# A minibinder against a Pisolithus heterokaryon incompatibility domain

## The covered surface

The binder covered an exposed β-strand, the neighbouring helices and a proline-rich loop on a heterokaryon incompatibility domain-containing protein from Pisolithus. All structures and outcomes here came from computation, and no affinity was measured.

Target sequence: MKLLNVEAVLDQDKGITHARPEIITELDDQTTRYAILSHRWGAEVSYEEMIGLMKMEEHEREEIRQRQGYRKIIKSCEQAMKDGYKWLWNDTCCIDKRSSSELSEAINSIFRWYRNAQVCYTYLHDLDRPTLPPR

Starting 92-residue binder: LSSYTFTIELDLEALGIDPDDVSSVDVEPIDSPDDLPLSAEASRDGNIVSIVIYLRDEDGNPADTSVRIKVFIDDGDKFDLIIVVLFEDALQ

The two are predicted to dock like this:
């Protein structure tokens, strides 16, 4: 499975792009400790967009960085680092959907990938102010 | 005192789980910010597991905070998953 290197993603977001530009690595789900980012809302970030960020002009990169899907990836990497995980999976950017063989593998393996994950990160819809229900 | 009630929805097919194999769902609260009272309930309608979370907050904003729960899905092999629910306010 393809996994985001949490530290590399955060370094890239901060503009630290030298030495280790590889943000996605092929790893074994049975031997690797990783977090999963679940639920997609708003504008998502694809595999091609994620691996291409460093090669984009600043305008193009900034458009992607403003997407909710990108911000969720960054916040999830921050949370993974706090939780002690080096690797993060996300279905929009960790599967090259242009590859029919990779997409087929993902469809056949996705249950095992969720089962072998250490933690799942999810996000709420926007809430201005929650109201207390009686219990 | 203020409190937060929120719902997350898990799509069983998106998790790679066949809904027809699921015999039960349940949820256990694990952690809240500053040990604030946290409870959770799980229910299922077809493909969708709904988890209602109740967080009692005395005077604080939950910005930059998270709650941690454990979801149990019995699909014959006993699947459990730790979920960290992140508040979207922290996306700013």
């Amino acid at each position: 499975m393809k996994l985001l290197n949490v530290e590399a993603v955060l370094d890239q977001d901060k503009g630290i792009t030298h030495a280790r530009p590889e943000i996605i690595t092929e790893l074994d789900d049975q031997t690797t400790r990783y977090a999963i980012l679940s639920h997609r809302w708003g504008a998502e970030v694809s595999y091609e967009e994620m691996i291409g960020l460093m090669k984009m002009e600043e305008h193009e990169r900034e458009e992607i960085r403003q997407r909710q899907g990108y911000r969720k990836i960054i916040k999830s990497c921050e949370q993974a680092m706090k939780d002690g995980y080096k690797w993060l999976w996300n279905d929009t950017c960790c599967i090259d959907k242009r590859s029919s063989s990779e997409l087929s593998e993902a469809i056949n393996s996705i249950f095992r990938w969720y089962r072998n994950a250490q933690v799942c990160y999810t996000y709420l819809h926007d809430l201005d102010r929650p109201t207390l229900p009686p219990r | 005192l203020s409190s937060y009630t929120f719902t997350i929805e898990l799509d069983l097919e998106a998790l790679g789980i066949d809904p027809d194999d699921v015999s039960s769902v349940d949820v256990e609260p694990i952690d809240s910010p500053d040990d604030l009272p946290l409870s959770a309930e799980a229910s299922r309608d077809g493909n969708i597991v709904s988890i209602v979370i109740y967080l009692r907050d005395e005077d604080g904003n939950p910005a930059d905070t998270s709650v941690r729960i454990k979801v149990f899905i019995d699909d014959g092999d006993k699947f459990d998953l730790i979920i960290v629910v992140l508040f979207e306010d922290a996306l700013q």

The binder's sixth strand paired with the target's exposed strand, its Ile82, Val84 and Leu86 making backbone hydrogen bonds to target Cys120, Thr122 and Leu124. Nearby, binder Arg68 formed a salt bridge with target Asp83. Each mutant was compared with the parent sequence, the best design at that point.

## The loops and outer strands

Valine in place of Leu15, in a binder loop, was predicted to leave binding about the same. Like leucine, it rested against target Tyr114, so a shorter hydrophobic side chain apparently sufficed.

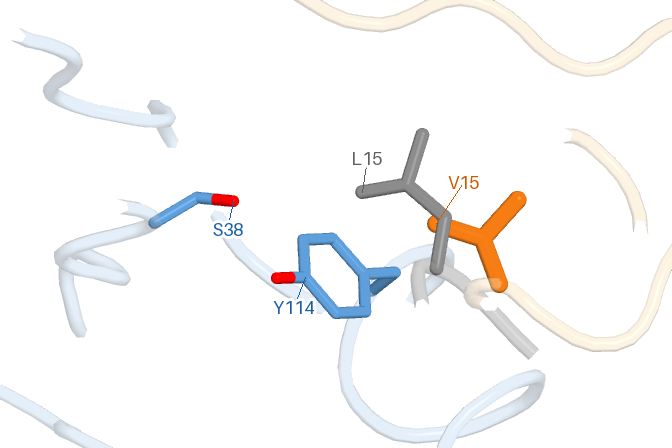
Valine in place of Leu15 near target Ser38 and Tyr114, with the old side chain gray, the new one orange and target residues blue. Throughout, dashed lines are the polar contacts of just the one model drawn; only those that persist from model to model count as bonds in the text.

Aspartate in place of Ser39, on the binder's third strand, made no real difference to expected affinity. Neither residue kept a lasting contact with the target.

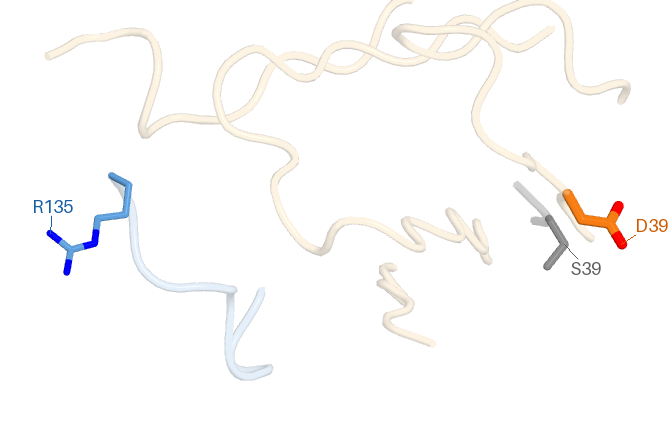
Aspartate in place of Ser39, with target Arg135.

Asparagine in place of Ser3, on the first strand, together with aspartate in place of loop residue Glu88, also left predicted binding unchanged. Position 3 only grazed the target in either form. Glu88 had formed a salt bridge with target Lys72 and lain against Leu124 and His125, but close to the like-charged Asp126. In a shifted pose, the shorter aspartate gave up the bridge and the packing, which suggested that neither was essential.

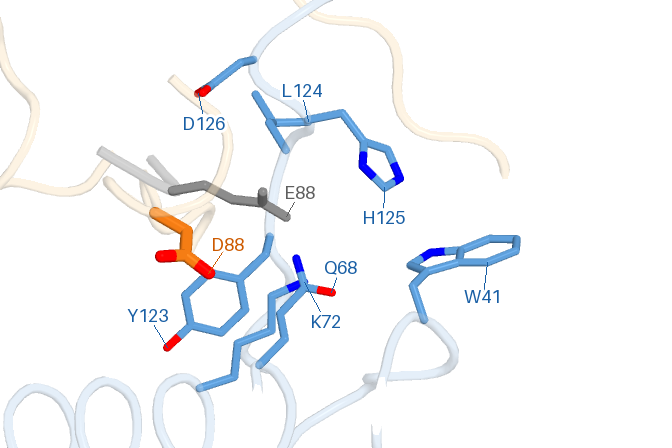
Aspartate in place of Glu88, with target Lys72, Leu124, His125 and Asp126.

## The paired strand and the Tyr114 patch

Asparagine in place of first-strand Glu9, with tyrosine in place of Val84 on the paired strand, was predicted to diminish binding sharply. Asn9 gained a hydrogen bond to target Asp128. Tyr84 kept valine's contacts with target Gln79 and Tyr121, reached Val119 and hydrogen-bonded to Asp83. However, the pose moved, and the binder lost both the Arg68 salt bridge and Leu86's contact with target Gln79. The bulky ring may have crowded its neighbours, though neither mutation was tested alone.

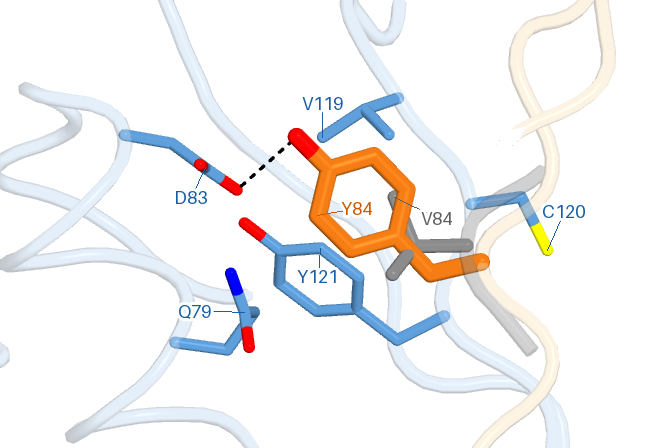
Tyrosine in place of Val84, with target Gln79, Asp83, Val119 and Tyr121.

Alanine in place of Leu15 was expected to reduce affinity. It lost target Tyr114 and only brushed Phe111 as the binder shifted. A methyl group was probably too short to reach the ring that leucine and valine both touched.

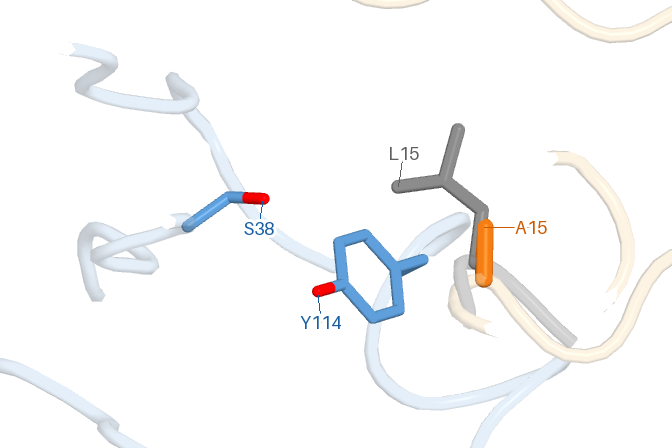
Alanine in place of Leu15, with target Ser38 and Tyr114.

Predicted binding fell steeply with tyrosine in place of first-strand Phe6 and glutamate in place of Leu86. Phe6 had leaned on target Leu124, and Leu86 on Gln79 and Tyr123, but the mutant could not be placed reliably, so its contacts were unknown. Burying a carboxylate at position 86 could have been costly, although the added hydroxyl at position 6 might also have contributed.

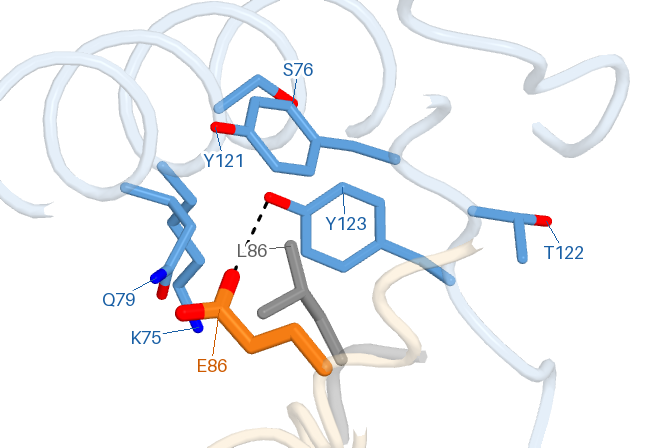
Glutamate in place of Leu86, with target Lys75, Gln79, Tyr121 and Tyr123.

## The rim of the interface

With tryptophan in place of Lys78, expected affinity held level. This binder loop position had no stable target contact before or after, leaving the large ring nothing to cover.

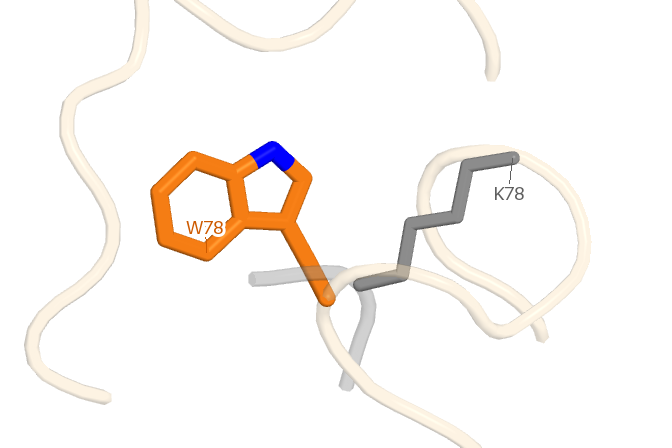
Tryptophan in place of Lys78, with no target residue close enough to draw.

Tyrosine in place of Ile17, another loop residue, was predicted to diminish binding. Isoleucine had not engaged the target, whereas tyrosine lay against its Arg115. Aromatic rings often pair well with arginine, so the contacts did not explain the decline.

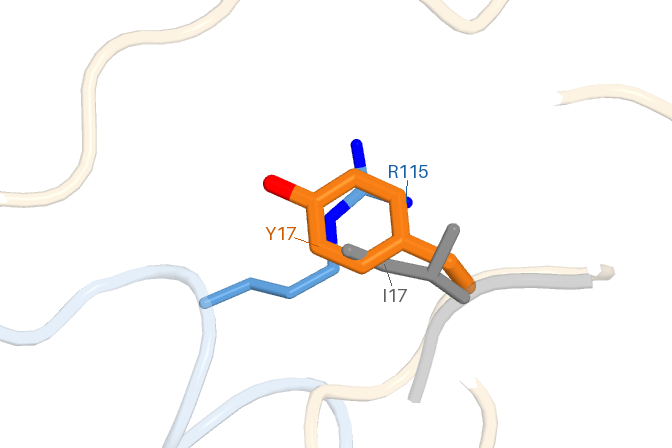
Tyrosine in place of Ile17 near target Arg115, with the old binder laid onto the new pose.

Valine in place of Ile82 on the paired strand, combined with lysine in place of loop residue Ala90, was expected to leave affinity much as it was. Valine preserved the packing on target Val119 and the backbone bond to Cys120, while Lys90 lost alanine's faint touch on target Lys75. The pose shifted, trading some loop contacts for packing along the strand.

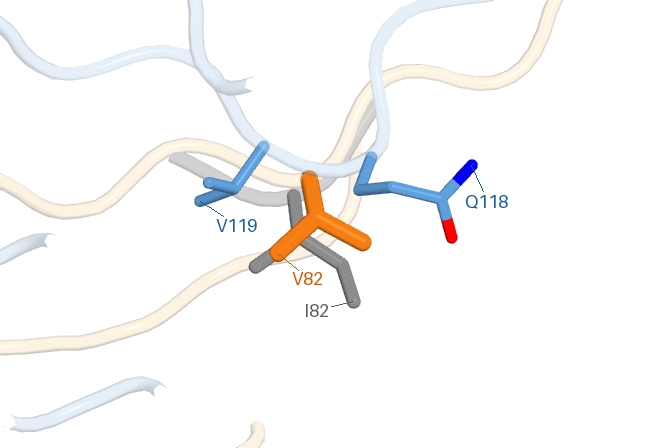
Valine in place of Ile82, with target Gln118 and Val119.

Serine in place of Thr5, on the first strand, had no appreciable effect on predicted binding. Neither residue engaged the target consistently, and the starting design remained the parent sequence.

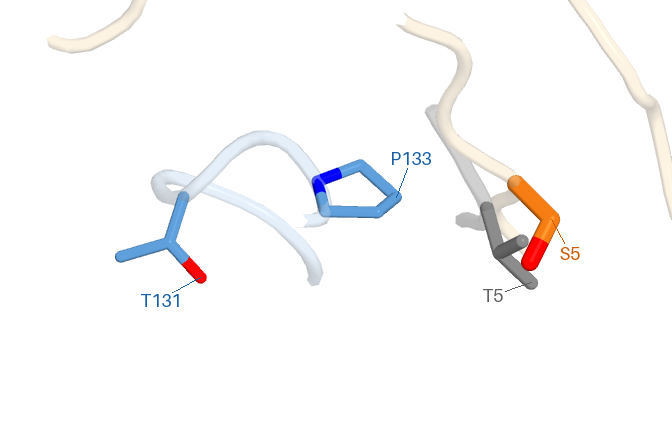
Serine in place of Thr5, with target Thr131 and Pro133.

## The sixth strand and its flanks

Phenylalanine in place of Leu86 was predicted to boost binding. The ring kept leucine's backbone bonds and its contacts with target Gln79 and Tyr123, and added Lys75 and Tyr121, although binder Val84 no longer touched Gln79. A broader, flat side chain probably filled the space between the target's helix and strand more completely. This mutant became the parent sequence.

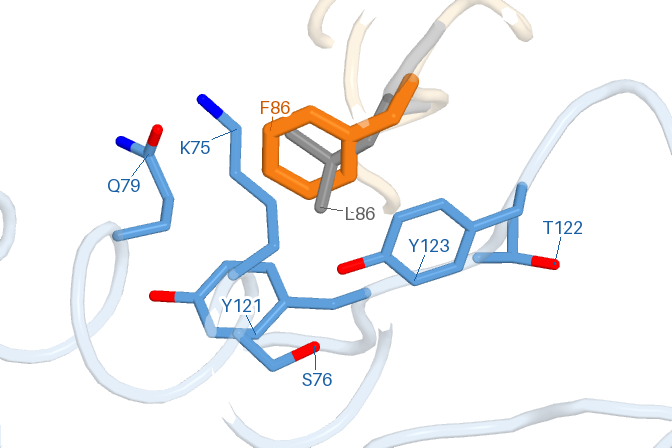
Phenylalanine in place of Leu86, with target Lys75, Gln79, Tyr121 and Tyr123.

Glutamate in place of first-strand Leu10, plus aspartate in place of Ala90, left expected affinity steady. Glu10 formed a salt bridge with target Arg40 where leucine had made no firm contact, and Asp90 lost the light touch on target Lys75. The shifted binder also gained backbone bonds from Thr5 to target Asp126 and Leu127, yet these additions brought no net benefit.

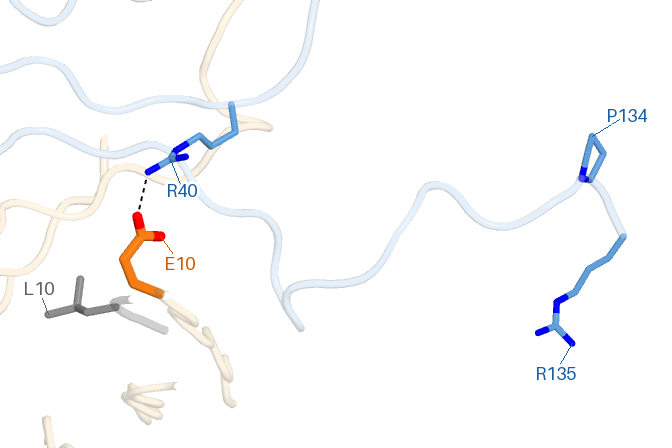
Glutamate in place of Leu10, with target Arg40, Pro134 and Arg135.

Aspartate in place of Glu88, this time alone, was predicted neither to boost nor to diminish binding. In this parent sequence the glutamate merely skimmed target Leu124 and His125, so there was probably little to lose when aspartate fell out of contact.

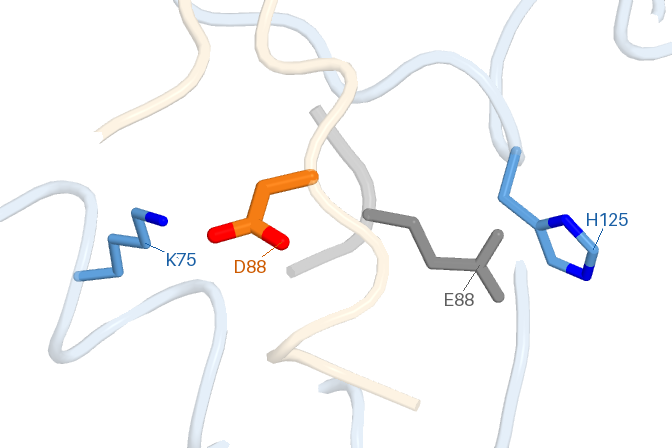
Aspartate in place of Glu88, with target Lys75 and His125.

Leucine in place of loop residue Asp77, with tyrosine in place of Phe86, produced no clear change in expected affinity. Leu77 lost a marginal contact with target Arg115. Tyr86 retained all of phenylalanine's partners and added a hydrogen bond to target Gln79, while the first strand picked up target Arg129 and Leu132 in a shifted pose. The site seemed to accept either ring, and Phe86 stayed.

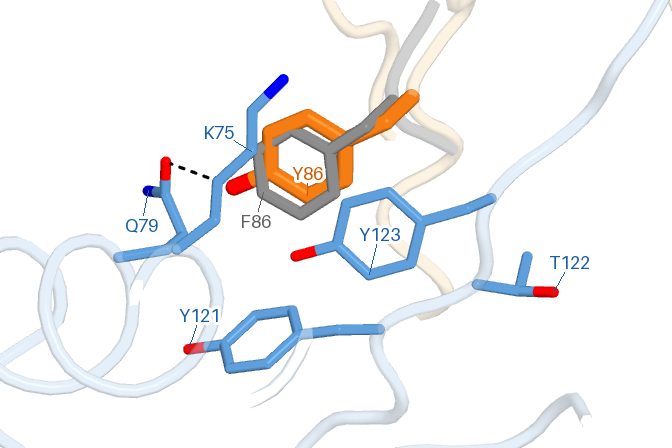
Tyrosine in place of Phe86, with target Lys75, Gln79, Tyr121 and Tyr123.

Glutamine in place of loop residue Asn47, together with asparagine in place of Ile82, was expected to enhance affinity. Position 47 stayed clear of the target. Asn82 kept isoleucine's contacts with target Val119 and Cys120 and added a hydrogen bond to the backbone of Gln118. The pose also moved, bringing binder Thr7 onto target Arg129 and Ile8 onto Pro130, with a backbone bond between binder Glu9 and that proline. An amide plausibly suited this end of the strand, but the mutations were not separated, and both entered the parent sequence.

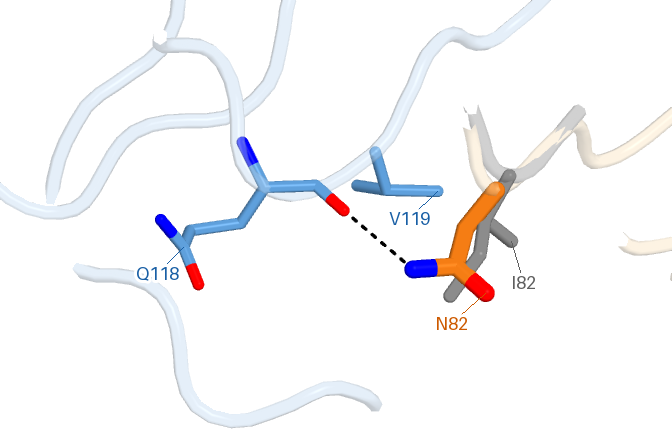
Asparagine in place of Ile82, with target Gln118 and Val119.

Predicted binding was essentially unaltered by leucine in place of Phe87 and glycine in place of Gln92, both in the binder's tail. Leucine still covered target Leu124, suggesting that a ring was unnecessary there, and position 92 had no persistent contact either way. Neither mutation was kept.

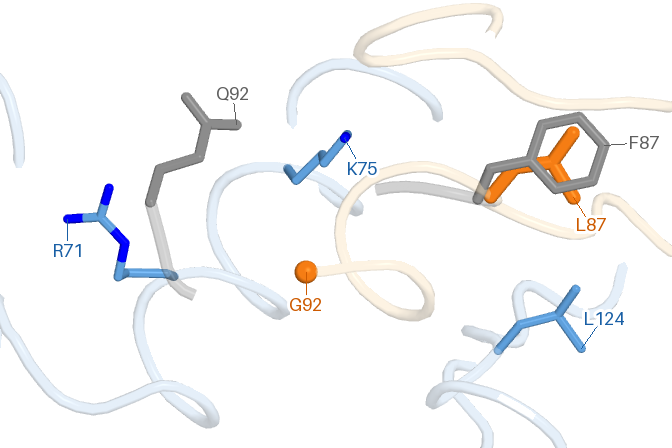
Leucine in place of Phe87 and glycine in place of Gln92, with target Arg71, Lys75 and Leu124.

## What the target wants

The best design carried Gln47, Asn82 and Phe86. It had a confidently modelled interface and was predicted to bind far better than the starting design.

Final sequence: LSSYTFTIELDLEALGIDPDDVSSVDVEPIDSPDDLPLSAEASRDGQIVSIVIYLRDEDGNPADTSVRIKVFIDDGDKFDLNIVVFFEDALQ

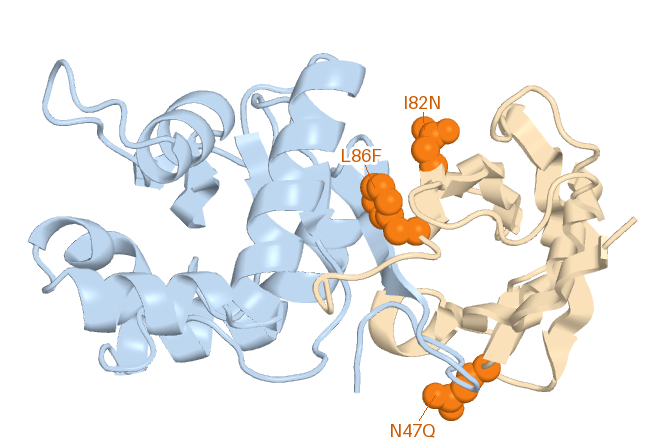
The whole final complex, with the target pale blue, the binder pale orange and side chains that differ from the start as orange spheres.

The predictions favored a binder strand paired with target Cys120 through Leu124, with an aromatic ring at binder position 86 against target Lys75, Gln79, Tyr121 and Tyr123. They supported a compact valine at 84 and, less certainly, an asparagine at 82 reaching the target's Gln118 backbone. Position 15 needed enough hydrophobic bulk to touch target Tyr114, and either phenylalanine or leucine served at 87. The best design also kept the salt bridge from Arg68 to target Asp83, and ran binder residues 7 to 11 along target Arg129 through Leu132.

The predictions argued against alanine at 15 and tyrosine at 17. Tyrosine at 84 and glutamate at 86 were also suspect, though each came with a second mutation. Extra hydrogen bonds or salt bridges did not reliably improve expected affinity.